# Tuning an antibody against an Hpt domain

The antibody Fv studied here covered a helical surface of an Hpt domain-containing protein from an Anaerolineales bacterium. Its light chain (LC) lay mostly over leucines and an aromatic patch, while its heavy chain (HC) reached a region mixing nonpolar and charged side chains. Every structure and binding outcome was computed, and none was measured.

Target sequence: MTEIMQELTGIGDRTPDEPLDFGRLTQTLGNELVEQLPFLLGSLLDEVPVQMSQIGYAIKADAWPEGVRMAHGLKGTSRWFAADALELAALELEEACRVENLHAAERGLLKVKLEAARLREWLERYTAHS

Starting antibody: VH: EVQLVESGGGLVQPGGSLRLSCAASGLTLSDYYMRWVRQAPGKGLEWVSLIEGSGYTWYADSVKGRFIISRHNSKNILYLQMNSLRAEDTAVYFCAREGPLDILDVWGQGTAVTVSA VL: DIQLTQSPSFLSASVGDRVTITCRASQGIIIFLAWYQQKPGRAPKLLIYAAIILQSGVPSRFSGSGSGTVFTLTISSLQPEDFATYYCQQFLYDPWTFGQGTKLEIK

A model of the two together, with the target as the first chain:
Amino acid sequence: MTEIMQELTGIGDRTPDEPLDFGRLTQTLGNELVEQLPFLLGSLLDEVPVQMSQIGYAIKADAWPEGVRMAHGLKGTSRWFAADALELAALELEEACRVENLHAAERGLLKVKLEAARLREWLERYTAHS
Amino acid sequence: EVQLVESGGGLVQPGGSLRLSCAASGLTLSDYYMRWVRQAPGKGLEWVSLIEGSGYTWYADSVKGRFIISRHNSKNILYLQMNSLRAEDTAVYFCAREGPLDILDVWGQGTAVTVSA
Amino acid sequence: DIQLTQSPSFLSASVGDRVTITCRASQGIIIFLAWYQQKPGRAPKLLIYAAIILQSGVPSRFSGSGSGTVFTLTISSLQPEDFATYYCQQFLYDPWTFGQGTKLEIK
Repeated sequence: MTEIMQELTGIGDRTPDEPLDFGRLTQTLGNELVEQLPFLLGSLLDEVPVQMSQIGYAIKADAWPEGVRMAHGLKGTSRWFAADALELAALELEEACRVENLHAAERGLLKVKLEAARLREWLERYTAHS
Repeated sequence: EVQLVESGGGLVQPGGSLRLSCAASGLTLSDYYMRWVRQAPGKGLEWVSLIEGSGYTWYADSVKGRFIISRHNSKNILYLQMNSLRAEDTAVYFCAREGPLDILDVWGQGTAVTVSA
Repeated sequence: DIQLTQSPSFLSASVGDRVTITCRASQGIIIFLAWYQQKPGRAPKLLIYAAIILQSGVPSRFSGSGSGTVFTLTISSLQPEDFATYYCQQFLYDPWTFGQGTKLEIK
């Protein structure tokens, strides 16, 4: 059984210290995609504000199922890049939408914004040293 | 070793009902997002419905209000209850698993549904 | 919804040929594209995911490339078992959508 999905090691951490697990990212994506990492991760990070705006709109319109669906998508894409902190923030946002808790969902959106910024800063450092 | 087997397809009149089953072995259905995908004769693939581990469900607009996805955890069977059937619902229906990275990595063999007067 | 358009819709080729199938997305999907092979009367079989990663057990003559909006599936030397219909599928945004398919037949 060779799973392409990385082992769940480290997913149990709340608010991981590093925004991205580079070892697991390399395992999941392989060397060819890792060589394109600044472009690929940059593209993901450029989409996050759009996804957050869409989730915010859904919450304000009481379209909670749409909020759940969109947060689930953000969680999945974060997992592909081994971005555990962003993935956790997206999971918490998804859960807040599932229980229709506006306050928790607004906190979740703020946490996603924060973790996306941490990941962008990490990417800038990664690109500067490569 | 992981297997999904659909059953319950057949010929049905417009306005009728049919329940499809998808029996799983080698996996626990409630651990995964599970999807129904259909394929009309000579046409491409179209997603139909989704159920996630906690039981939350989604439907394509074309079937919303008519189809109900459900799961029996102890029997490890996924269901698709299809009501108010129309000719355009004629298709082979597949169940499929979202793998850990959100890809459809396990598919059943499909079960054929024909809606005809 | 994200529309996926495959080209060509139909392709006739001989054993040993190199073929390329293109999938174009109506908006950017980064690398969140999968390719499936489907033979008549059978379920789709996953070939490639994340645009370029080969699924376990799939022959190395299959390869994928692309990111953003344009993606390709290449078969470097066709074998008799490769004549099938090929579908691309995006998994970035719900609803997940499929291309219309490319039917590859023996010349």

Numbering runs sequentially along each chain, and residues without an HC or LC prefix belong to the target. Each variant added one mutation to the template, meaning the best design so far.

## 1. HC Y33W

For the HC Y33W variant, the predicted strength of binding grew. In CDR-H1, tyrosine had rested on H72 and hydrogen-bonded to H72 and E94. Tryptophan gave up those bonds but spread across V68, R69 and H72, suggesting that broader packing was worth more here. This variant became the template.

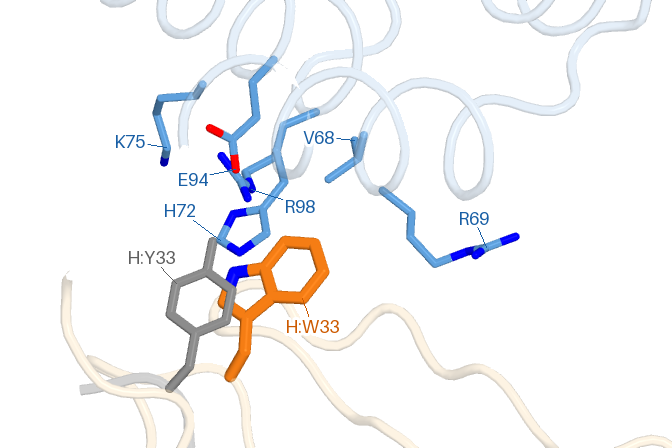
HC Y33W, with the old side chain gray, the new one orange, and target residues including V68, R69, H72 and E94 blue. These views use one predicted model apiece and draw its polar contacts as dashes; the text counts only contacts that most of the models share.

## 2. HC E98N

With HC E98N, the story was far worse predicted binding. The CDR-H3 glutamate had hydrogen-bonded to H72, a link that the shorter, neutral asparagine may have failed to keep. The variant could not be placed reliably on the target, so its contacts remained unknown.

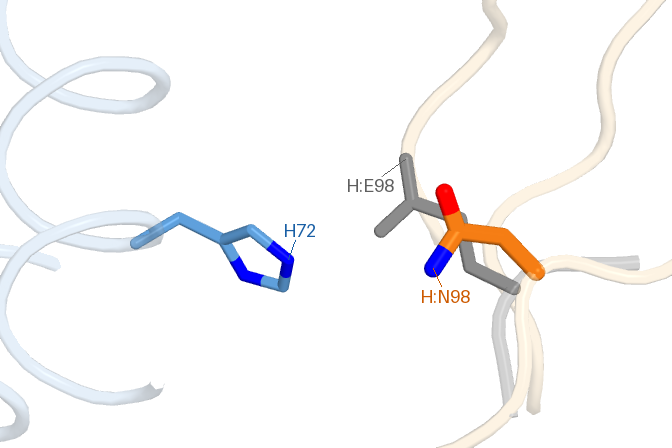
HC E98N beside target H72, with the variant laid onto the template's pose.

## 3. HC W58I

HC W58I amounted to a large downgrade in modelled binding. The CDR-H2 tryptophan had lain against P65 and R69 and hydrogen-bonded to E66. Isoleucine kept only the R69 contact, probably because it lacked the ring's reach and hydrogen-bond donor.

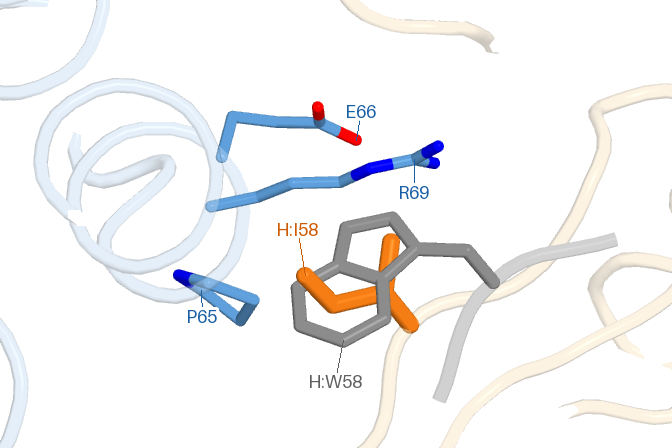
HC W58I with target P65, E66 and R69.

## 4. HC W33R

Against the target, HC W33R made for a far worse predicted binder. Arginine found no lasting partner where tryptophan had covered V68, R69 and H72. The antibody shifted, and the salt bridge from HC E52 to R98 disappeared. Losing the ring and bringing positive charge toward R69 may both have hurt.

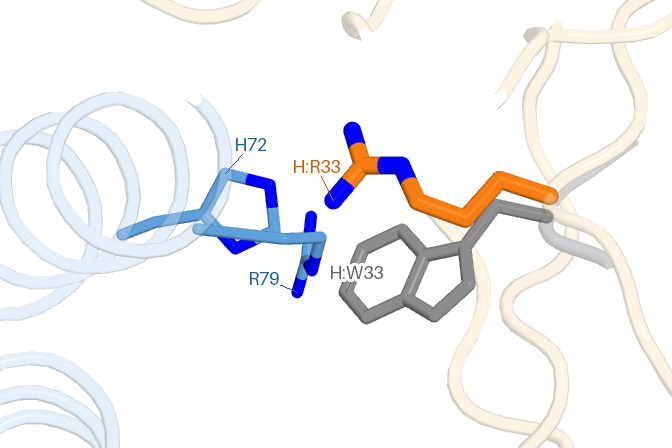
HC W33R near target H72 and R79, with the template laid onto the new pose.

## 5. LC L92T

With LC L92T in place, the binder was predicted to underperform the template. This CDR-L3 leucine had only grazed T77, and threonine made no consistent contact. So small a difference did not readily explain the loss.

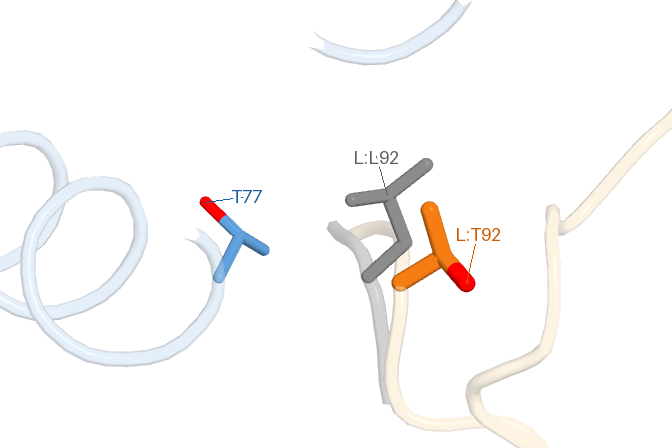
LC L92T beside target T77.

## 6. HC W58K

Carrying HC W58K, the antibody was expected to bind far worse than the template. Lysine kept none of tryptophan's contacts with P65, E66 and R69. The pose shifted, and HC W33 lost its hold on V68 and R69. Together with the isoleucine result, this suggested that the broad ring helped seat the heavy chain.

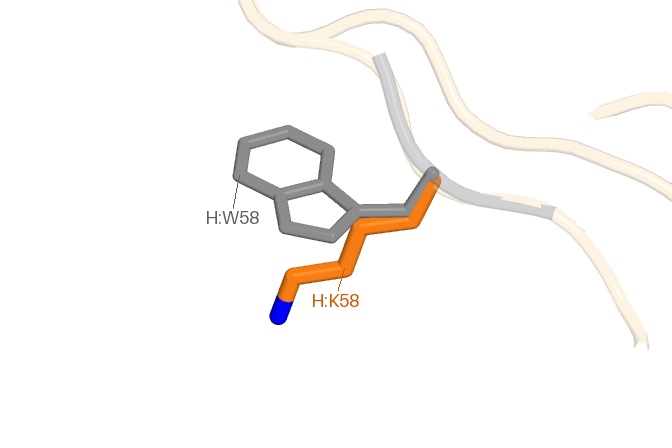
HC W58K, with the template laid onto the new pose and no target residue close enough to draw.

## 7. LC I31Y

For the LC I31Y variant, computed binding strength shrank sharply. In CDR-L1, isoleucine had nestled against L33, L40 and F81. Tyrosine lost L33 but added L29 and W80, including a hydrogen bond to the W80 backbone. The contacts alone did not explain the drop, though a rigid, bulky ring may have fitted this hydrophobic patch poorly.

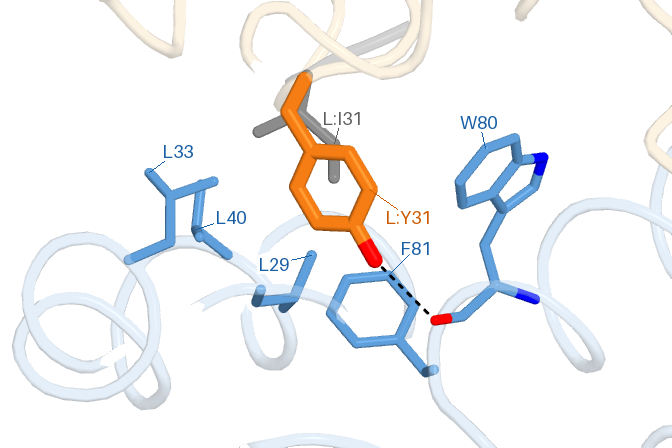
LC I31Y among target L29, L33, L40, W80 and F81.

## 8. LC Y49F

The verdict on LC Y49F was about the same predicted binding. Either ring at this framework position leaned on W80, so the tyrosine hydroxyl seemed dispensable. The template kept its tyrosine.

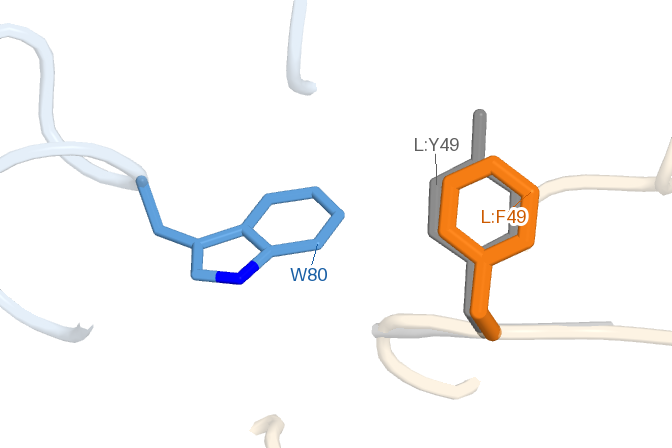
LC Y49F beside target W80.

## 9. HC E52K

HC E52K was a major downgrade to predicted binding. The CDR-H2 glutamate had formed a salt bridge with R98. Lysine had no stable contact, and the antibody adopted a different pose, plausibly because reversing the charge turned attraction into repulsion.

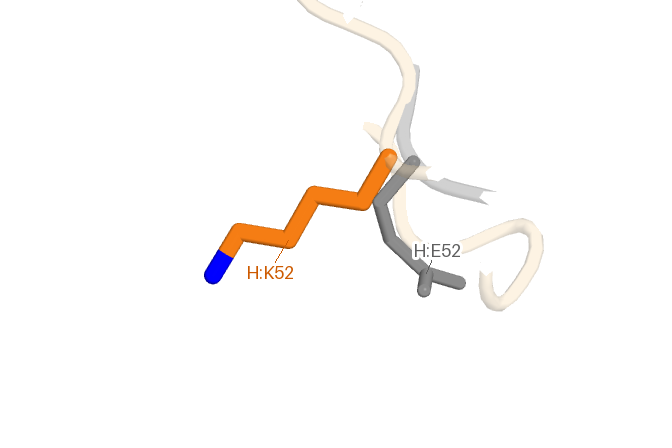
HC E52K, with the template laid onto the new pose and no target residue near enough to show.

## 10. HC Y56I

HC Y56I made for a better predicted binder. The CDR-H2 tyrosine had touched P65 and V68 and hydrogen-bonded to target E100. Isoleucine dropped the bond but kept both nonpolar contacts, and nearby HC W58 now reached V68. A smaller side chain may have let the loop settle more snugly, although HC S54 lost its packing with R98, as did HC L101 with R79. This variant became the template.

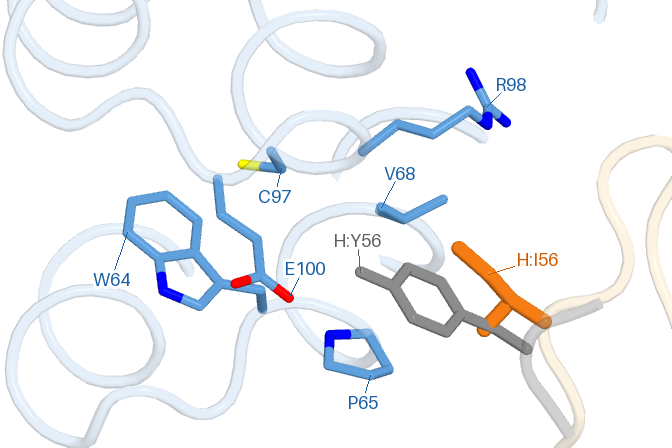
HC Y56I with target residues including P65, V68, R98 and E100.

## 11. HC P100E

With HC P100E in place, the binder appeared to match the template in modelled binding. The CDR-H3 proline's backbone had hydrogen-bonded to R79, whereas glutamate held no regular contact. HC L101 regained its packing against R79, perhaps compensating. The mutation was not kept.

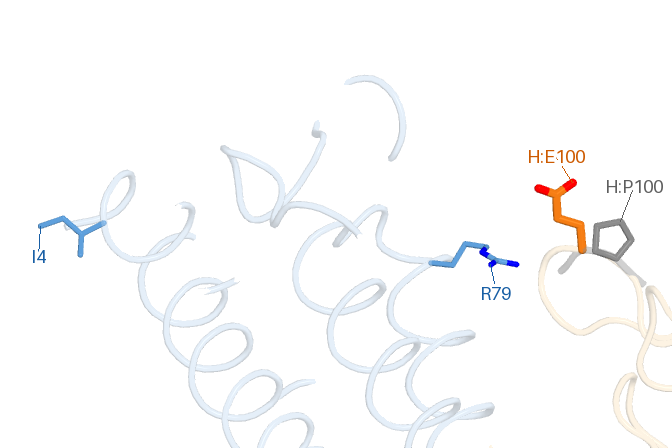
HC P100E with target I4 and R79.

## 12. LC I30W

Carrying LC I30W, the antibody was predicted to bind far worse than the template. The CDR-L1 isoleucine had sat against L40, S43 and L44, and tryptophan exchanged L40 for E47. LC F32 also lost F81, and LC Y93 lost its packing with Q51. The bulky ring probably unsettled its neighbours, at a cost that a new salt bridge from LC D94 to R69 did not repay.

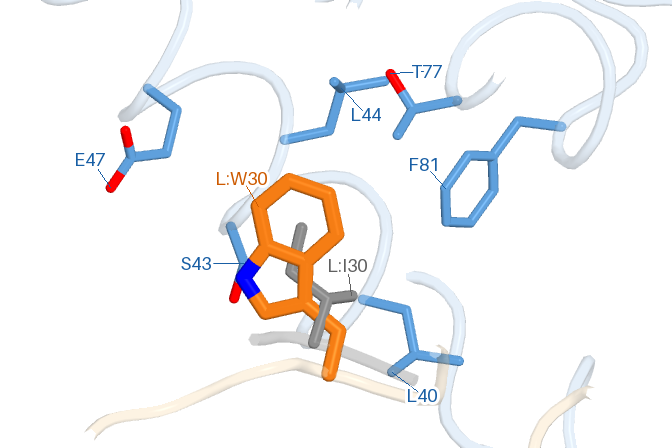
LC I30W with target residues including L40, S43, L44 and E47.

## 13. HC L101K

For the HC L101K variant, predicted binding strength persisted at about the template's level. Like leucine, lysine at this CDR-H3 position pressed against W80 and hydrogen-bonded to it through the binder's backbone. Its long carbon chain presumably stood in for leucine's. The template was left unchanged.

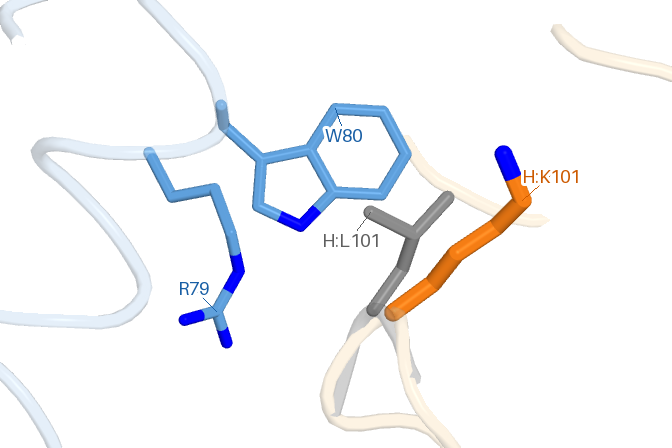
HC L101K beside target R79 and W80.

## 14. HC G53L

The upshot of HC G53L was worse computed binding. Neither residue at this CDR-H2 position consistently touched the target, but the neighbours rearranged. Despite some new contacts, HC E52 lost its salt bridge to R98, HC I56 lost P65, and HC W58 lost V68. Glycine may have permitted a loop shape that leucine could not adopt.

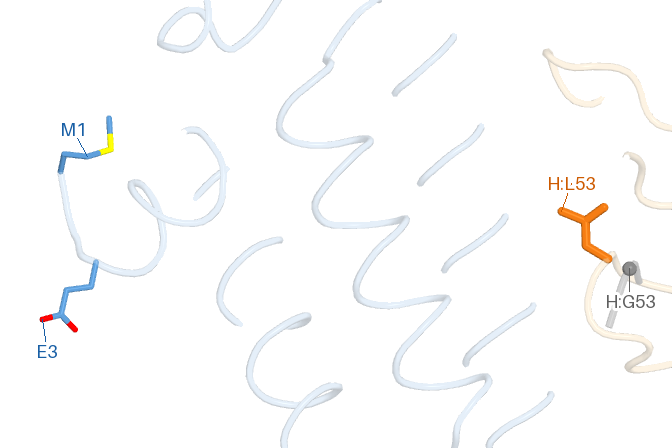
HC G53L with target M1 and E3.

## 15. LC I31M

LC I31M counted as an upgrade to predicted binding. In this template, the CDR-L1 isoleucine touched L33 and L40. Methionine kept both and extended to W80 and F81, while LC S67 gained a hydrogen bond to Q36. Unlike tyrosine, methionine reached W80 without giving up L33, probably thanks to its flexibility. The mutation was kept.

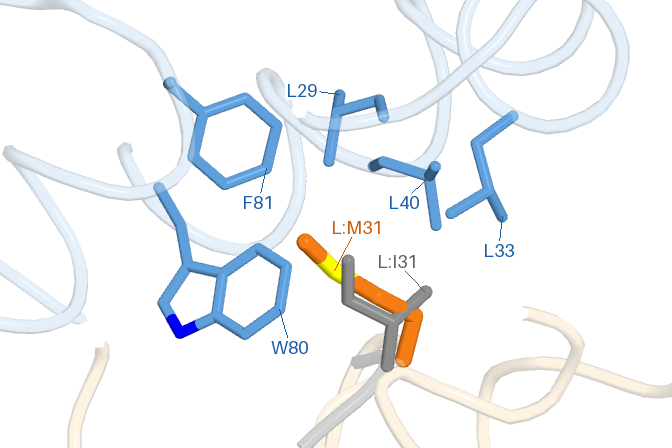
LC I31M among target L29, L33, L40, W80 and F81.

## The final design and what the target wanted

The best design combined HC Y33W, HC Y56I and LC I31M. It was predicted to bind far better than the starting antibody, with a confidently modelled interface.

Final sequence: VH: EVQLVESGGGLVQPGGSLRLSCAASGLTLSDYWMRWVRQAPGKGLEWVSLIEGSGITWYADSVKGRFIISRHNSKNILYLQMNSLRAEDTAVYFCAREGPLDILDVWGQGTAVTVSA VL: DIQLTQSPSFLSASVGDRVTITCRASQGIIMFLAWYQQKPGRAPKLLIYAAIILQSGVPSRFSGSGSGTVFTLTISSLQPEDFATYYCQQFLYDPWTFGQGTKLEIK

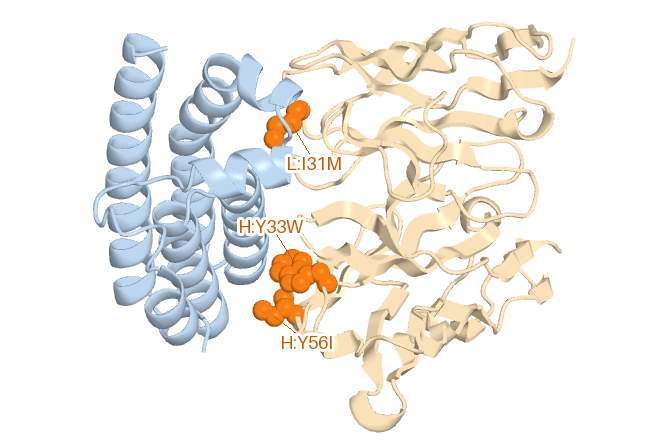
The final complex, with the target pale blue, the binder pale orange, and the side chains changed by HC Y33W, HC Y56I and LC I31M as orange spheres.

Over P65, V68, R69 and H72, the predictions favored tryptophans at HC 33 and HC 58 and a compact hydrophobic residue at HC 56. They also favored keeping glycine at HC 53 and glutamates at HC 52 and HC 98, which paired with target R98 and H72 respectively.

Around L33, L40, W80 and F81, they favored nonaromatic hydrophobic side chains: isoleucine at LC 30 and flexible methionine at LC 31. Leucine was also preferred to threonine at LC 92. LC 49 and HC 101 tolerated replacements that preserved packing against W80.

The predictions argued against positive charge at HC 33, HC 52 or HC 58, a smaller side chain at HC 58, and bulky rings at LC 30 or LC 31, even when those rings added contacts.